The target was the putative nucleic acid-binding protein from Methanoregula that contains a PIN domain.

Target sequence: MPEFSSCVIDTSVIIKALFSPSRKNAGVTYSRELKTHHSCIALLAALDDHGIEVILPRCGLIEIAAVSIRLSNSHNSKDICNEVENSYTLVPEDRVYETAMTIALDEGCPGFDTYFLALAELKSVPLFTDDAGMFRICQRRSIAAWLIRDLDPESLFTR

Starting minibinder sequence: MREKTEEEKEYEEFREEMKKELEESKREFESNPDPDPEKVRRLFNRMLEIADRYLPLSEASQMRFLVRGAYRRAQKNYGLISEEFDKLLRNL

Backbone model:
């Protein structure tokens, strides 16, 4: 794999790292979601351990805030958002808007997804996601990408 | 409710142990302004271990995220260690 110093991470990967799955889920669904939870944790830790810059569109922070409140309804949500803002590079949407519009017209994906895809495309950096649809768009557009379910995060840096 | 009381007791134990660790470490670094980087790493690893010991899975993951952020910033400038400890103490 080519080495990289920066990456884009889908908001859901961050959320899945910070919040464990509901125990009310059916056993197979819970087990799969728990494995995904641990993979997201390992990814963030591996990126951190290797000094990799995590880049997000600024709207990703708003999405993290909203989901964190729904999942915990606590002041931890404010602390999480502060930490994301302090630890990650947030890129204003106007920097990527034209590319995001092109991707939206080409692929028909959800609007927030276009900003993540556009950011990865413009900066020529890999994207990490648990969404197979987003992953397939990356393949069509030649954006380097990993699908979390197929990733062993520790192997990313074993050269 | 009884389950919530047990969780509240474990969180209180977490707070007490984490506060003790942070306060002792802050005092130590004030008396040694040029610390051994390996000692700093072990300290932050102890904070992660305390979170894992006391907190439910979700809350432990969130606390680890905050502690790792503090460590990343401290690695870039050890003069910020005391400030990062103060931030973590305020979250408790």
């Amino acid at each position: 794999m080519p080495e990289f110093s920066s990456c884009v991470i889908d908001t859901s990967v961050i959320i899945k790292a910070l919040f464990s799955p509901s125990r009310k889920n059916a056993g197979v669904t819970y087990s799969r979601e728990l494995k995904t939870h641990h993979s997201c944790i390992a990814l963030l830790a591996a990126l951190d351990d290797h000094g990799i810059e995590v880049i997000l569109p600024r709207c990703g922070l708003i999405e993290i805030a909203a989901v964190s409140i729904r999942l915990s309804n606590s002041h931890n949500s404010k602390d999480i958002c502060n930490e994301v803002e302090n630890s990650y590079t947030l890129v204003p949407e106007d920097r990527v808007y034209e590319t995001a519009m092109t991707i939206a017209l080409d692929e028909g994906c959800p609007g927030f997804d276009t900003y993540f895809l556009a950011l990865a495309e413009l900066k020529s950096v890999p994207l990490f996601t648990d969404d197979a649809g987003m992953f397939r768009i990356c393949q069509r557009r030649s954006i380097a990408a990993w699908l979390i379910r197929d990733l062993d995060p520790e192997s990313l840096f074993t050269r | 409710m009884r389950e919530k009381t047990e969780e509240e007791k474990e969180y209180e134990e977490f707070r007490e142990e984490m506060k003790k660790e942070l306060e002792e470490s802050k005092r130590e670094f004030e008396s040694n302004p040029d610390p051994d980087p390996e000692k700093v790493r072990r300290l932050f690893n102890r904070m992660l271990e305390i979170a894992d010991r006391y907190l439910p899975l979700s809350e432990a993951s969130q606390m680890r995220f905050l502690v790792r952020g503090a460590y990343r910033r401290a690695q870039k400038n050890y003069g910020l260690i005391s400030e990062e400890f103060d931030k973590l103490l305020r979250n408790l």

Every structure and binding outcome here was predicted from a modeled interface, and none was measured.

With the starting design as the reference, the first variant changed Q to K at binder position 62, and computed binding went down sharply. The glutamine, in the binder's third helix, had hydrogen bonded to the target's L18 backbone and N76 while resting against L18, F19 and I80. Lysine kept only the packing on L18 and I80. This partly greasy site probably suited a neutral amide better than a charged tip.

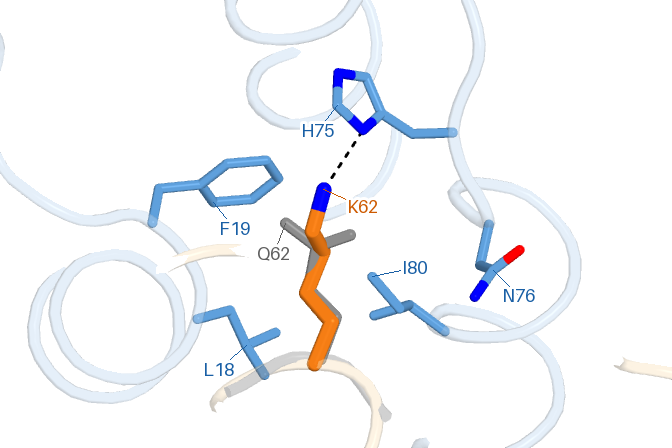
Q to K at position 62 near target L18, F19, N76 and I80, with the old side chain gray, the new one orange and target residues blue. These views use one predicted model apiece and draw its polar contacts as dashes; only those that persist from model to model count as bonds in the text.

The next variant combined L to E at position 57 with R to Q at position 73, and predicted affinity was essentially unchanged. In the loop before the third helix, the glutamate lay against target S20 and H37 as leucine had, adding a hydrogen bond to H37. Binder Q73 gave up arginine's salt bridge to target E83. A gain may have offset a loss, or neither mattered much.

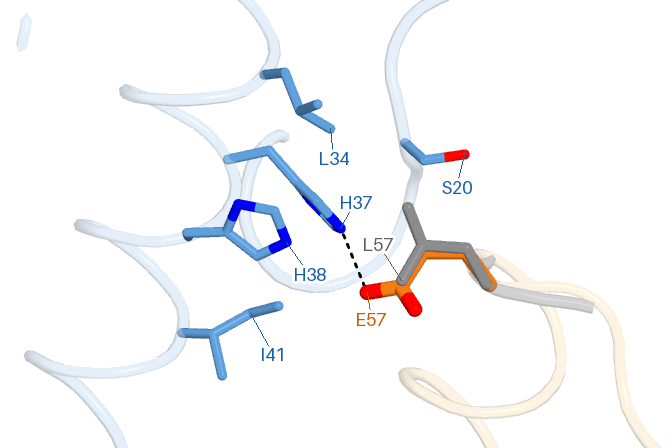
L to E at position 57, with target S20, L34, H37, H38 and I41.

Changing Q to E at position 62 and R to F at position 68 gave a variant predicted to bind far more weakly. The model could not place it reliably, so its contacts were unknown. Glutamate lacks the amide hydrogen that binder Q62 had offered the target's L18 backbone, and phenylalanine could not replace the salt bridge from binder R68 to target D49. Either could have been responsible.

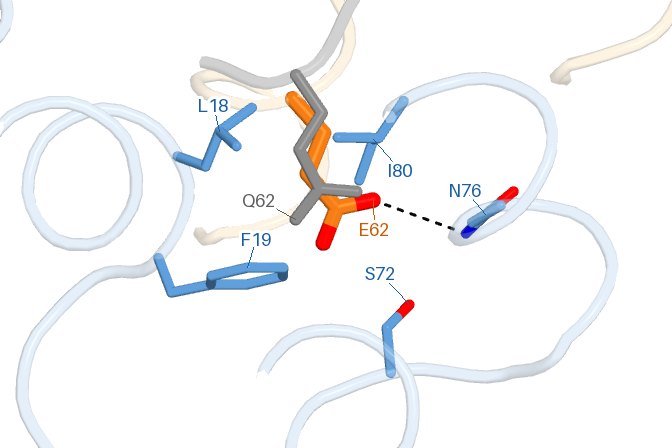
Q to E at position 62, with target L18, F19, S72, N76 and I80.

With F to Y at position 65 and L to E at position 66, computed binding again went down steeply. No dependable pose emerged. In the reference, binder F65 had nestled among target L18, E83, V84 and Y88, and binder L66 had leaned on target D79 and E83. A glutamate beside those acids might have been repelled, though the tyrosine could also have contributed.

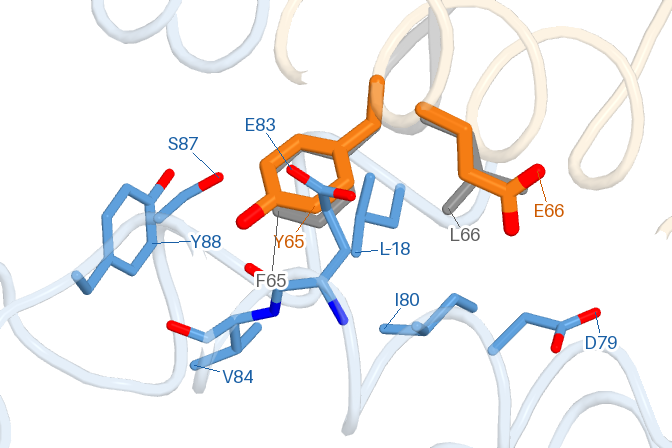
F to Y at position 65 and L to E at position 66, laid onto the earlier design's pose near target L18, D79, E83, V84 and Y88.

Predicted affinity decreased for R to K at position 73. Lysine formed the same salt bridge to target E83 as arginine, while elsewhere binder S61 lost touch with target L18 and binder L57 reached target H38. These contacts offered no clear explanation, especially since the earlier variant with glutamine here had lost the bridge without a net cost.

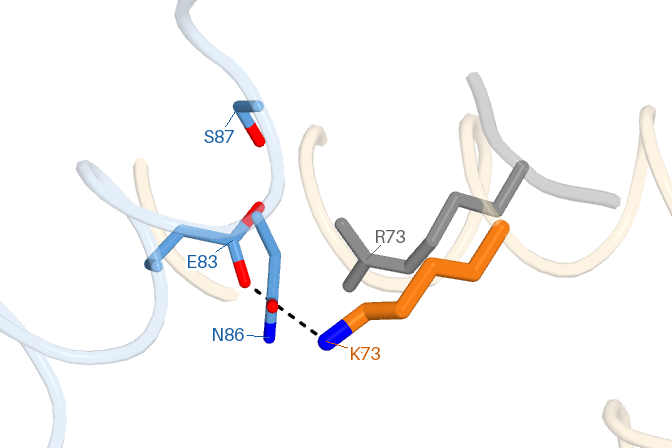
R to K at position 73, with target E83, N86 and S87.

Then came G to A at position 69, and computed binding went up. Glycine had only grazed target E83 and S87, whereas alanine's methyl group settled against E83. It probably filled a small gap, and may also have steadied the third helix, since alanine favors helices more than glycine does. Farther away, binder E7 and E10 gained salt bridges to target R23, while binder L57 loosened from target S20 and H37. This variant became the reference.

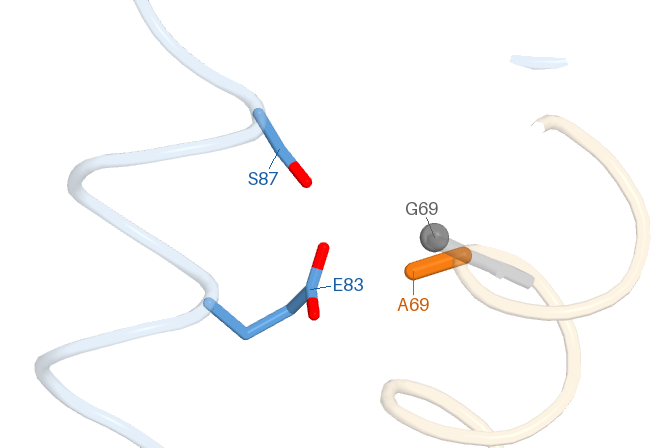
G to A at position 69, with target E83 and S87.

A variant carrying E to D at position 7 and R to Q at position 64 was predicted to bind much more weakly. Binder E7, in the first helix, had paired with target R23, and binder R64 had lain against target I41. Neither replacement kept a stable contact, and binder E10 also lost its bridge to R23. The shorter side chains may have fallen out of reach, but their effects could not be separated.

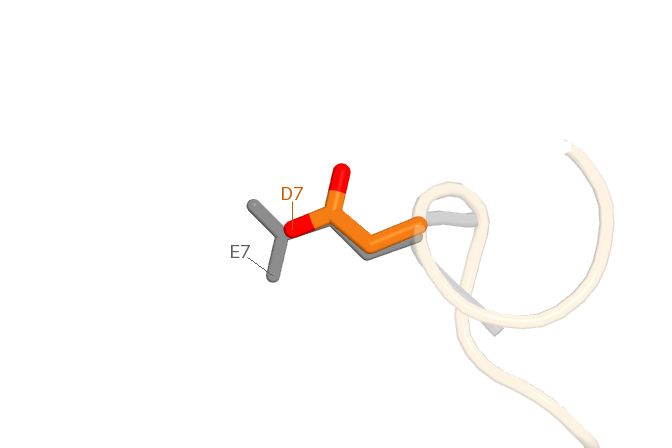
E to D at position 7, with the old binder laid onto the new pose and no target residue close enough to draw.

For S to W at position 61, predicted affinity decreased. Serine had hydrogen bonded to the backbone of target L18. Tryptophan instead spread across target A17, L18, I41, L44 and A45, but the binder shifted, and its first helix lost contact with target R23. The ring apparently needed more room than the original pose allowed, so broader local packing brought no overall benefit.

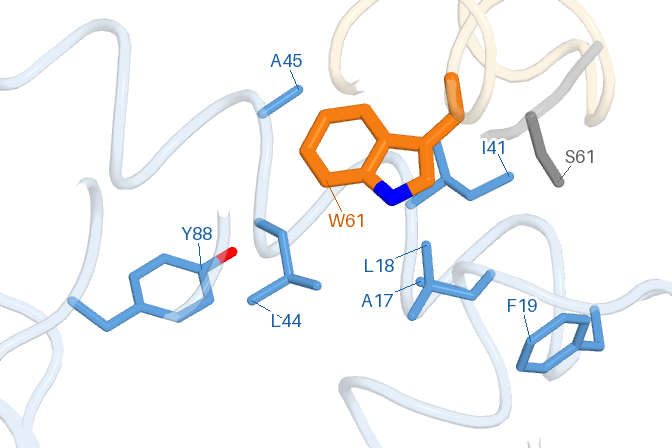
S to W at position 61, with target A17, L18, I41, L44, A45 and Y88.

Computed binding went down a long way with S to F at position 58. Near the start of the third helix, this serine had touched target F19 and hydrogen bonded to both the backbone and side chain of target S20. Phenylalanine lay against target F19 and S72 but could make neither bond. The target's loop seemed to need a small polar partner here.

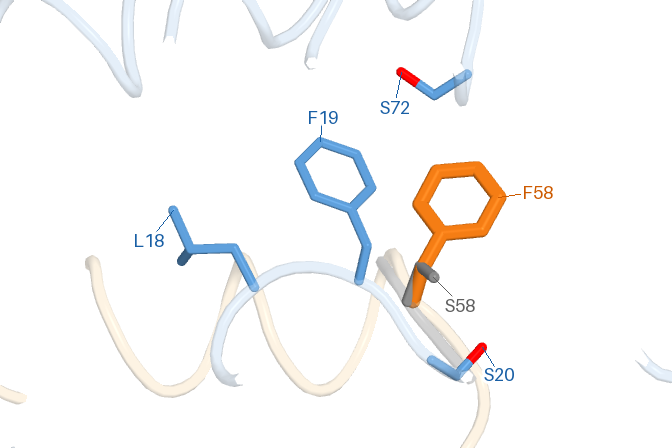
S to F at position 58, with target L18, F19, S20 and S72.

Next were F to I at position 65 and N to T at position 91, and predicted affinity decreased greatly. The binder's placement was too uncertain to read contacts from. Isoleucine may have filled the site around target L18, V84 and Y88 less well than a flat ring. Threonine may also have failed to reproduce the contacts of binder N91, which had reached from the fourth helix to touch target N76 and hydrogen bond to D79.

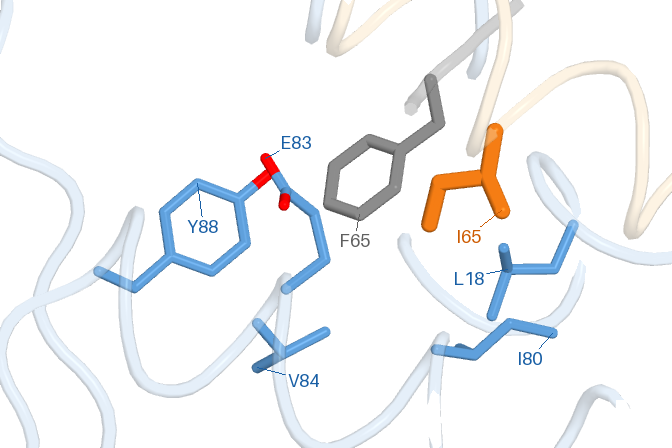
F to I at position 65, with target L18, I80, E83, V84 and Y88.

The variant with P to H at position 56 and L to F at position 57 was predicted to bind more tightly. Histidine kept proline's backbone hydrogen bond to target S20 and traded packing on target L34 for packing and a hydrogen bond with R23. Phenylalanine, like leucine, only brushed S20. Nearby, the backbones of binder L55 and S58 gained hydrogen bonds to target H37 and S20, respectively. The loop seemed better seated, although neither mutation could be credited alone. Both were carried into the new reference.

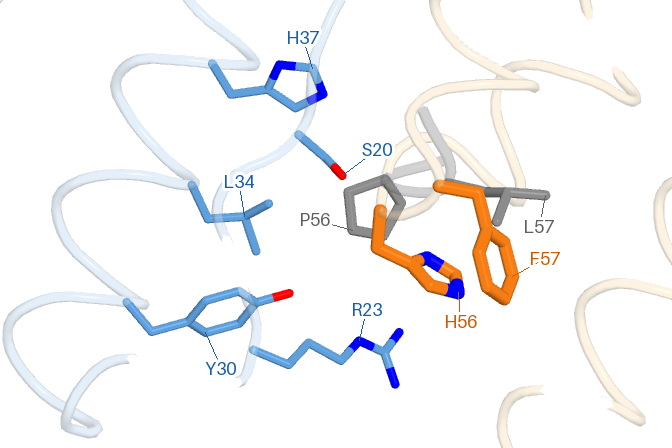
P to H at position 56 and L to F at position 57, with target S20, R23, L34 and H37.

When the mutation was L to A at position 66, computed binding went down. Leucine had covered target I80 and E83, but alanine reached only E83, and binder Q62 lost its hydrogen bond to target N76. The longer nonpolar side chain had probably helped hold the third helix against this target helix.

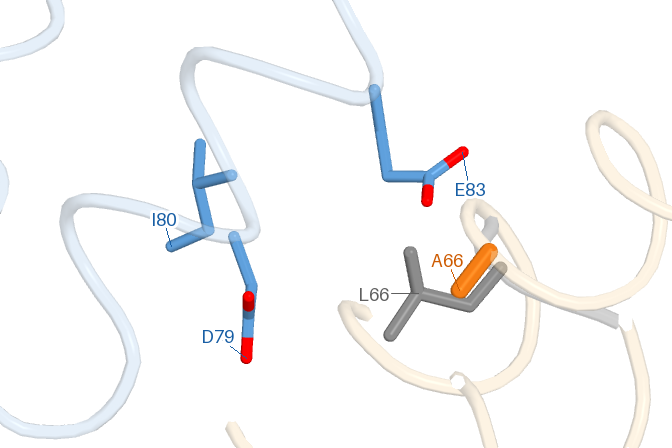
L to A at position 66, with target D79, I80 and E83.

Pairing S to Y at position 61 with A to H at position 69 produced a large decrease in predicted affinity. The modeling did not settle on a trustworthy complex. Binder S61 had touched target L18 and hydrogen bonded to H37, and binder A69 had sat against target E83. Crowding by the new rings was plausible, particularly given the earlier tryptophan at 61, but neither mutation was isolated.

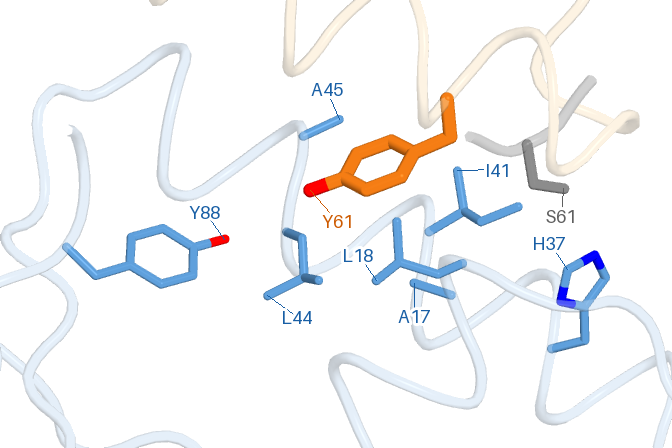
S to Y at position 61, with target A17, L18, H37, I41, L44 and Y88.

With L to R at position 55, the binder was predicted to bind more weakly. Arginine preserved this loop residue's backbone hydrogen bond to target H37 and its packing on H38 and I41, and even added a hydrogen bond to H38. However, binder L66 lost its packing on target I80, and binder N91 on target N76 and D79. A charge may have suited this patch poorly, or the distant losses may have outweighed the new bond.

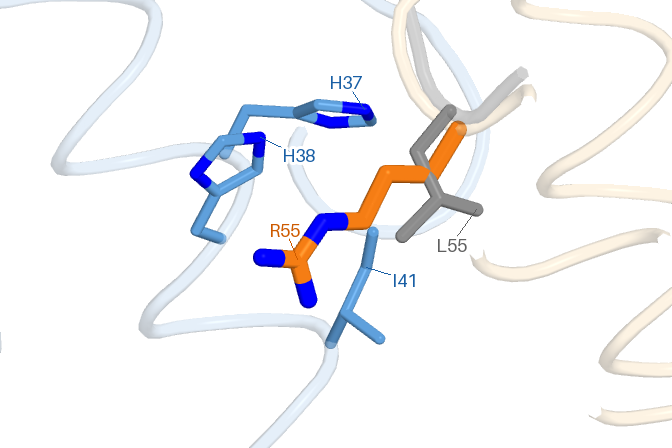
L to R at position 55, with target H37, H38 and I41.

Predicted affinity also decreased for L to M at position 55 together with F to K at position 57. Methionine reproduced leucine's contacts with target H37, H38 and I41, and lysine only skimmed target S20 and R23. Repulsion between the lysine and R23 was conceivable, but the nearly identical contacts left the result unexplained.

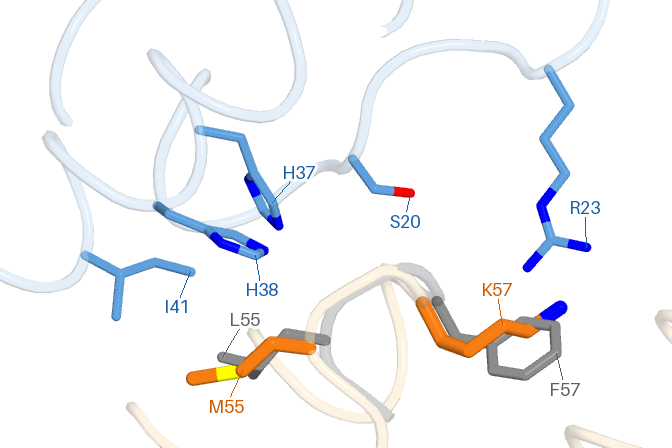
L to M at position 55 and F to K at position 57, with target S20, R23, H37, H38 and I41.

Another variant joined L to Y at position 55 with R to I at position 64, and computed binding went up. Tyrosine retained the backbone bond to target H37 and extended leucine's packing on H38 and I41 to include L34 and H37. Isoleucine took over arginine's contact with I41. Binder S61 exchanged its bond to H37 for bonds to the target's A17 and L18 backbones. Together, the mutations probably gave the surface around I41 a better nonpolar cover, and this variant became the reference.

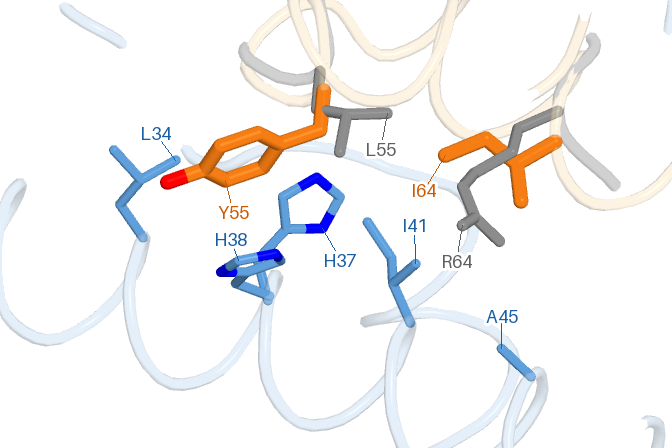
L to Y at position 55 and R to I at position 64, with target L34, H37, H38, I41 and A45.

Predicted affinity held about steady with A to I at position 69 and R to Y at position 90. Isoleucine reached target S87 as well as E83, but binder R72 lost its hydrogen bond to S87 and its packing on target D48. Position 90 stayed at the fringe, near target H75. The added packing may have been canceled by those losses, and the reference was kept.

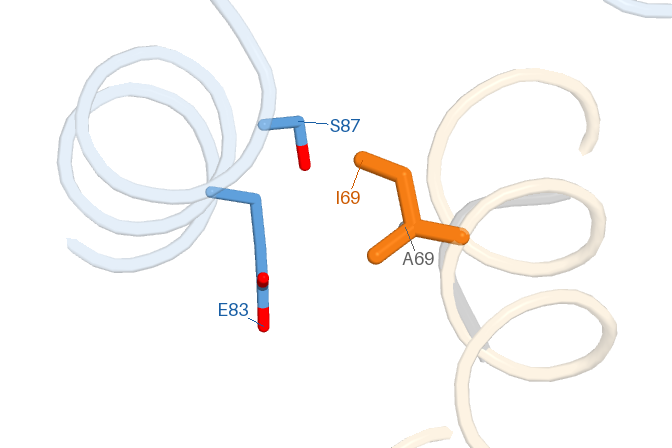
A to I at position 69, with target E83 and S87.

A variant with Y to E at position 55 and F to Y at position 65 was predicted to bind far more weakly. Glutamate hydrogen bonded to target H38 and, through its backbone, to S20, but surrendered the contacts with L34, H37 and I41. Binder Y65 kept phenylalanine's contacts, added target L44 and hydrogen bonded to Y88. Binder H56 and S58 each lost a bond to target S20. The lost cover at 55 was a likely cause, though both variants containing Y65 had fared badly.

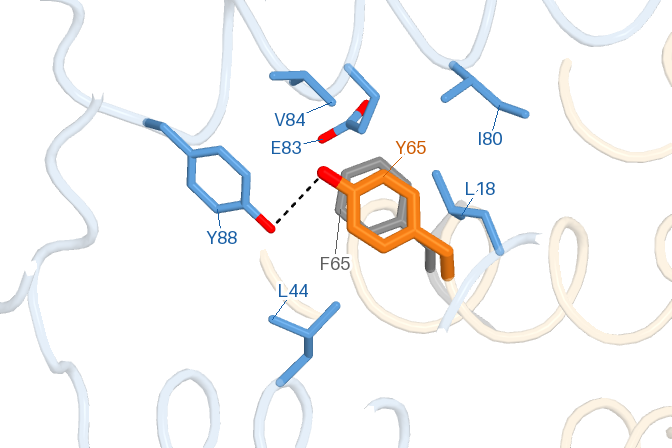
F to Y at position 65, with target L18, L44, I80, E83, V84 and Y88.

The best design overall was therefore the reference that carried L to Y at position 55, P to H at position 56, L to F at position 57, R to I at position 64 and G to A at position 69. Its interface was modeled with confidence, and it was predicted to bind far more tightly than the starting design.

Final sequence: MREKTEEEKEYEEFREEMKKELEESKREFESNPDPDPEKVRRLFNRMLEIADRYYHFSEASQMIFLVRAAYRRAQKNYGLISEEFDKLLRNL

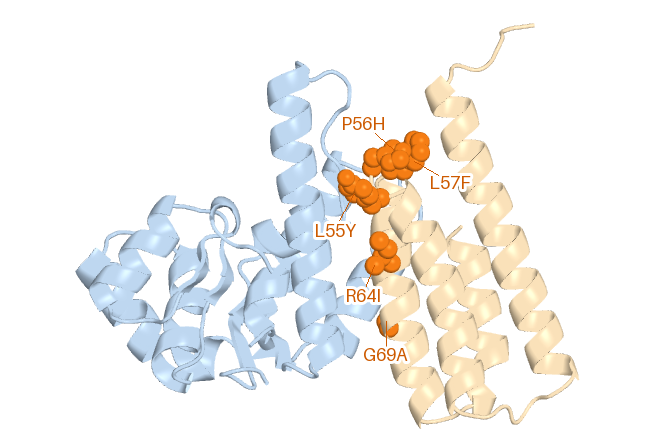
The whole final complex, with the target pale blue, the binder pale orange and side chains that differ from the start as orange spheres.

For this target, the predictions favored a binder helix that mixed close packing with well-placed hydrogen bonds. Single mutations supported small polar serines at binder positions 58 and 61, facing the target's A17 to S20 stretch, and glutamine at 62 for target L18 and N76. They also supported leucine at 66 and alanine rather than glycine at 69, both against target E83. Paired mutations suggested keeping phenylalanine at 65, among target L18, V84 and Y88, and favored tyrosine at 55 with isoleucine at 64 over target I41. Histidine at 56 with phenylalanine at 57 suited the loop beside target S20.

Around this core, the preferred model set binder R68, R72 and R73 against target D48, D49 and E83, binder E7 against target R23, and binder N91 against target N76 and D79, though their individual worth was less certain. The predictions argued against bulky rings at binder positions 58 and 61, charges at 55 and 62, shortening the side chain at 66, and lysine at 73. An added contact was often no help when it came at the expense of others.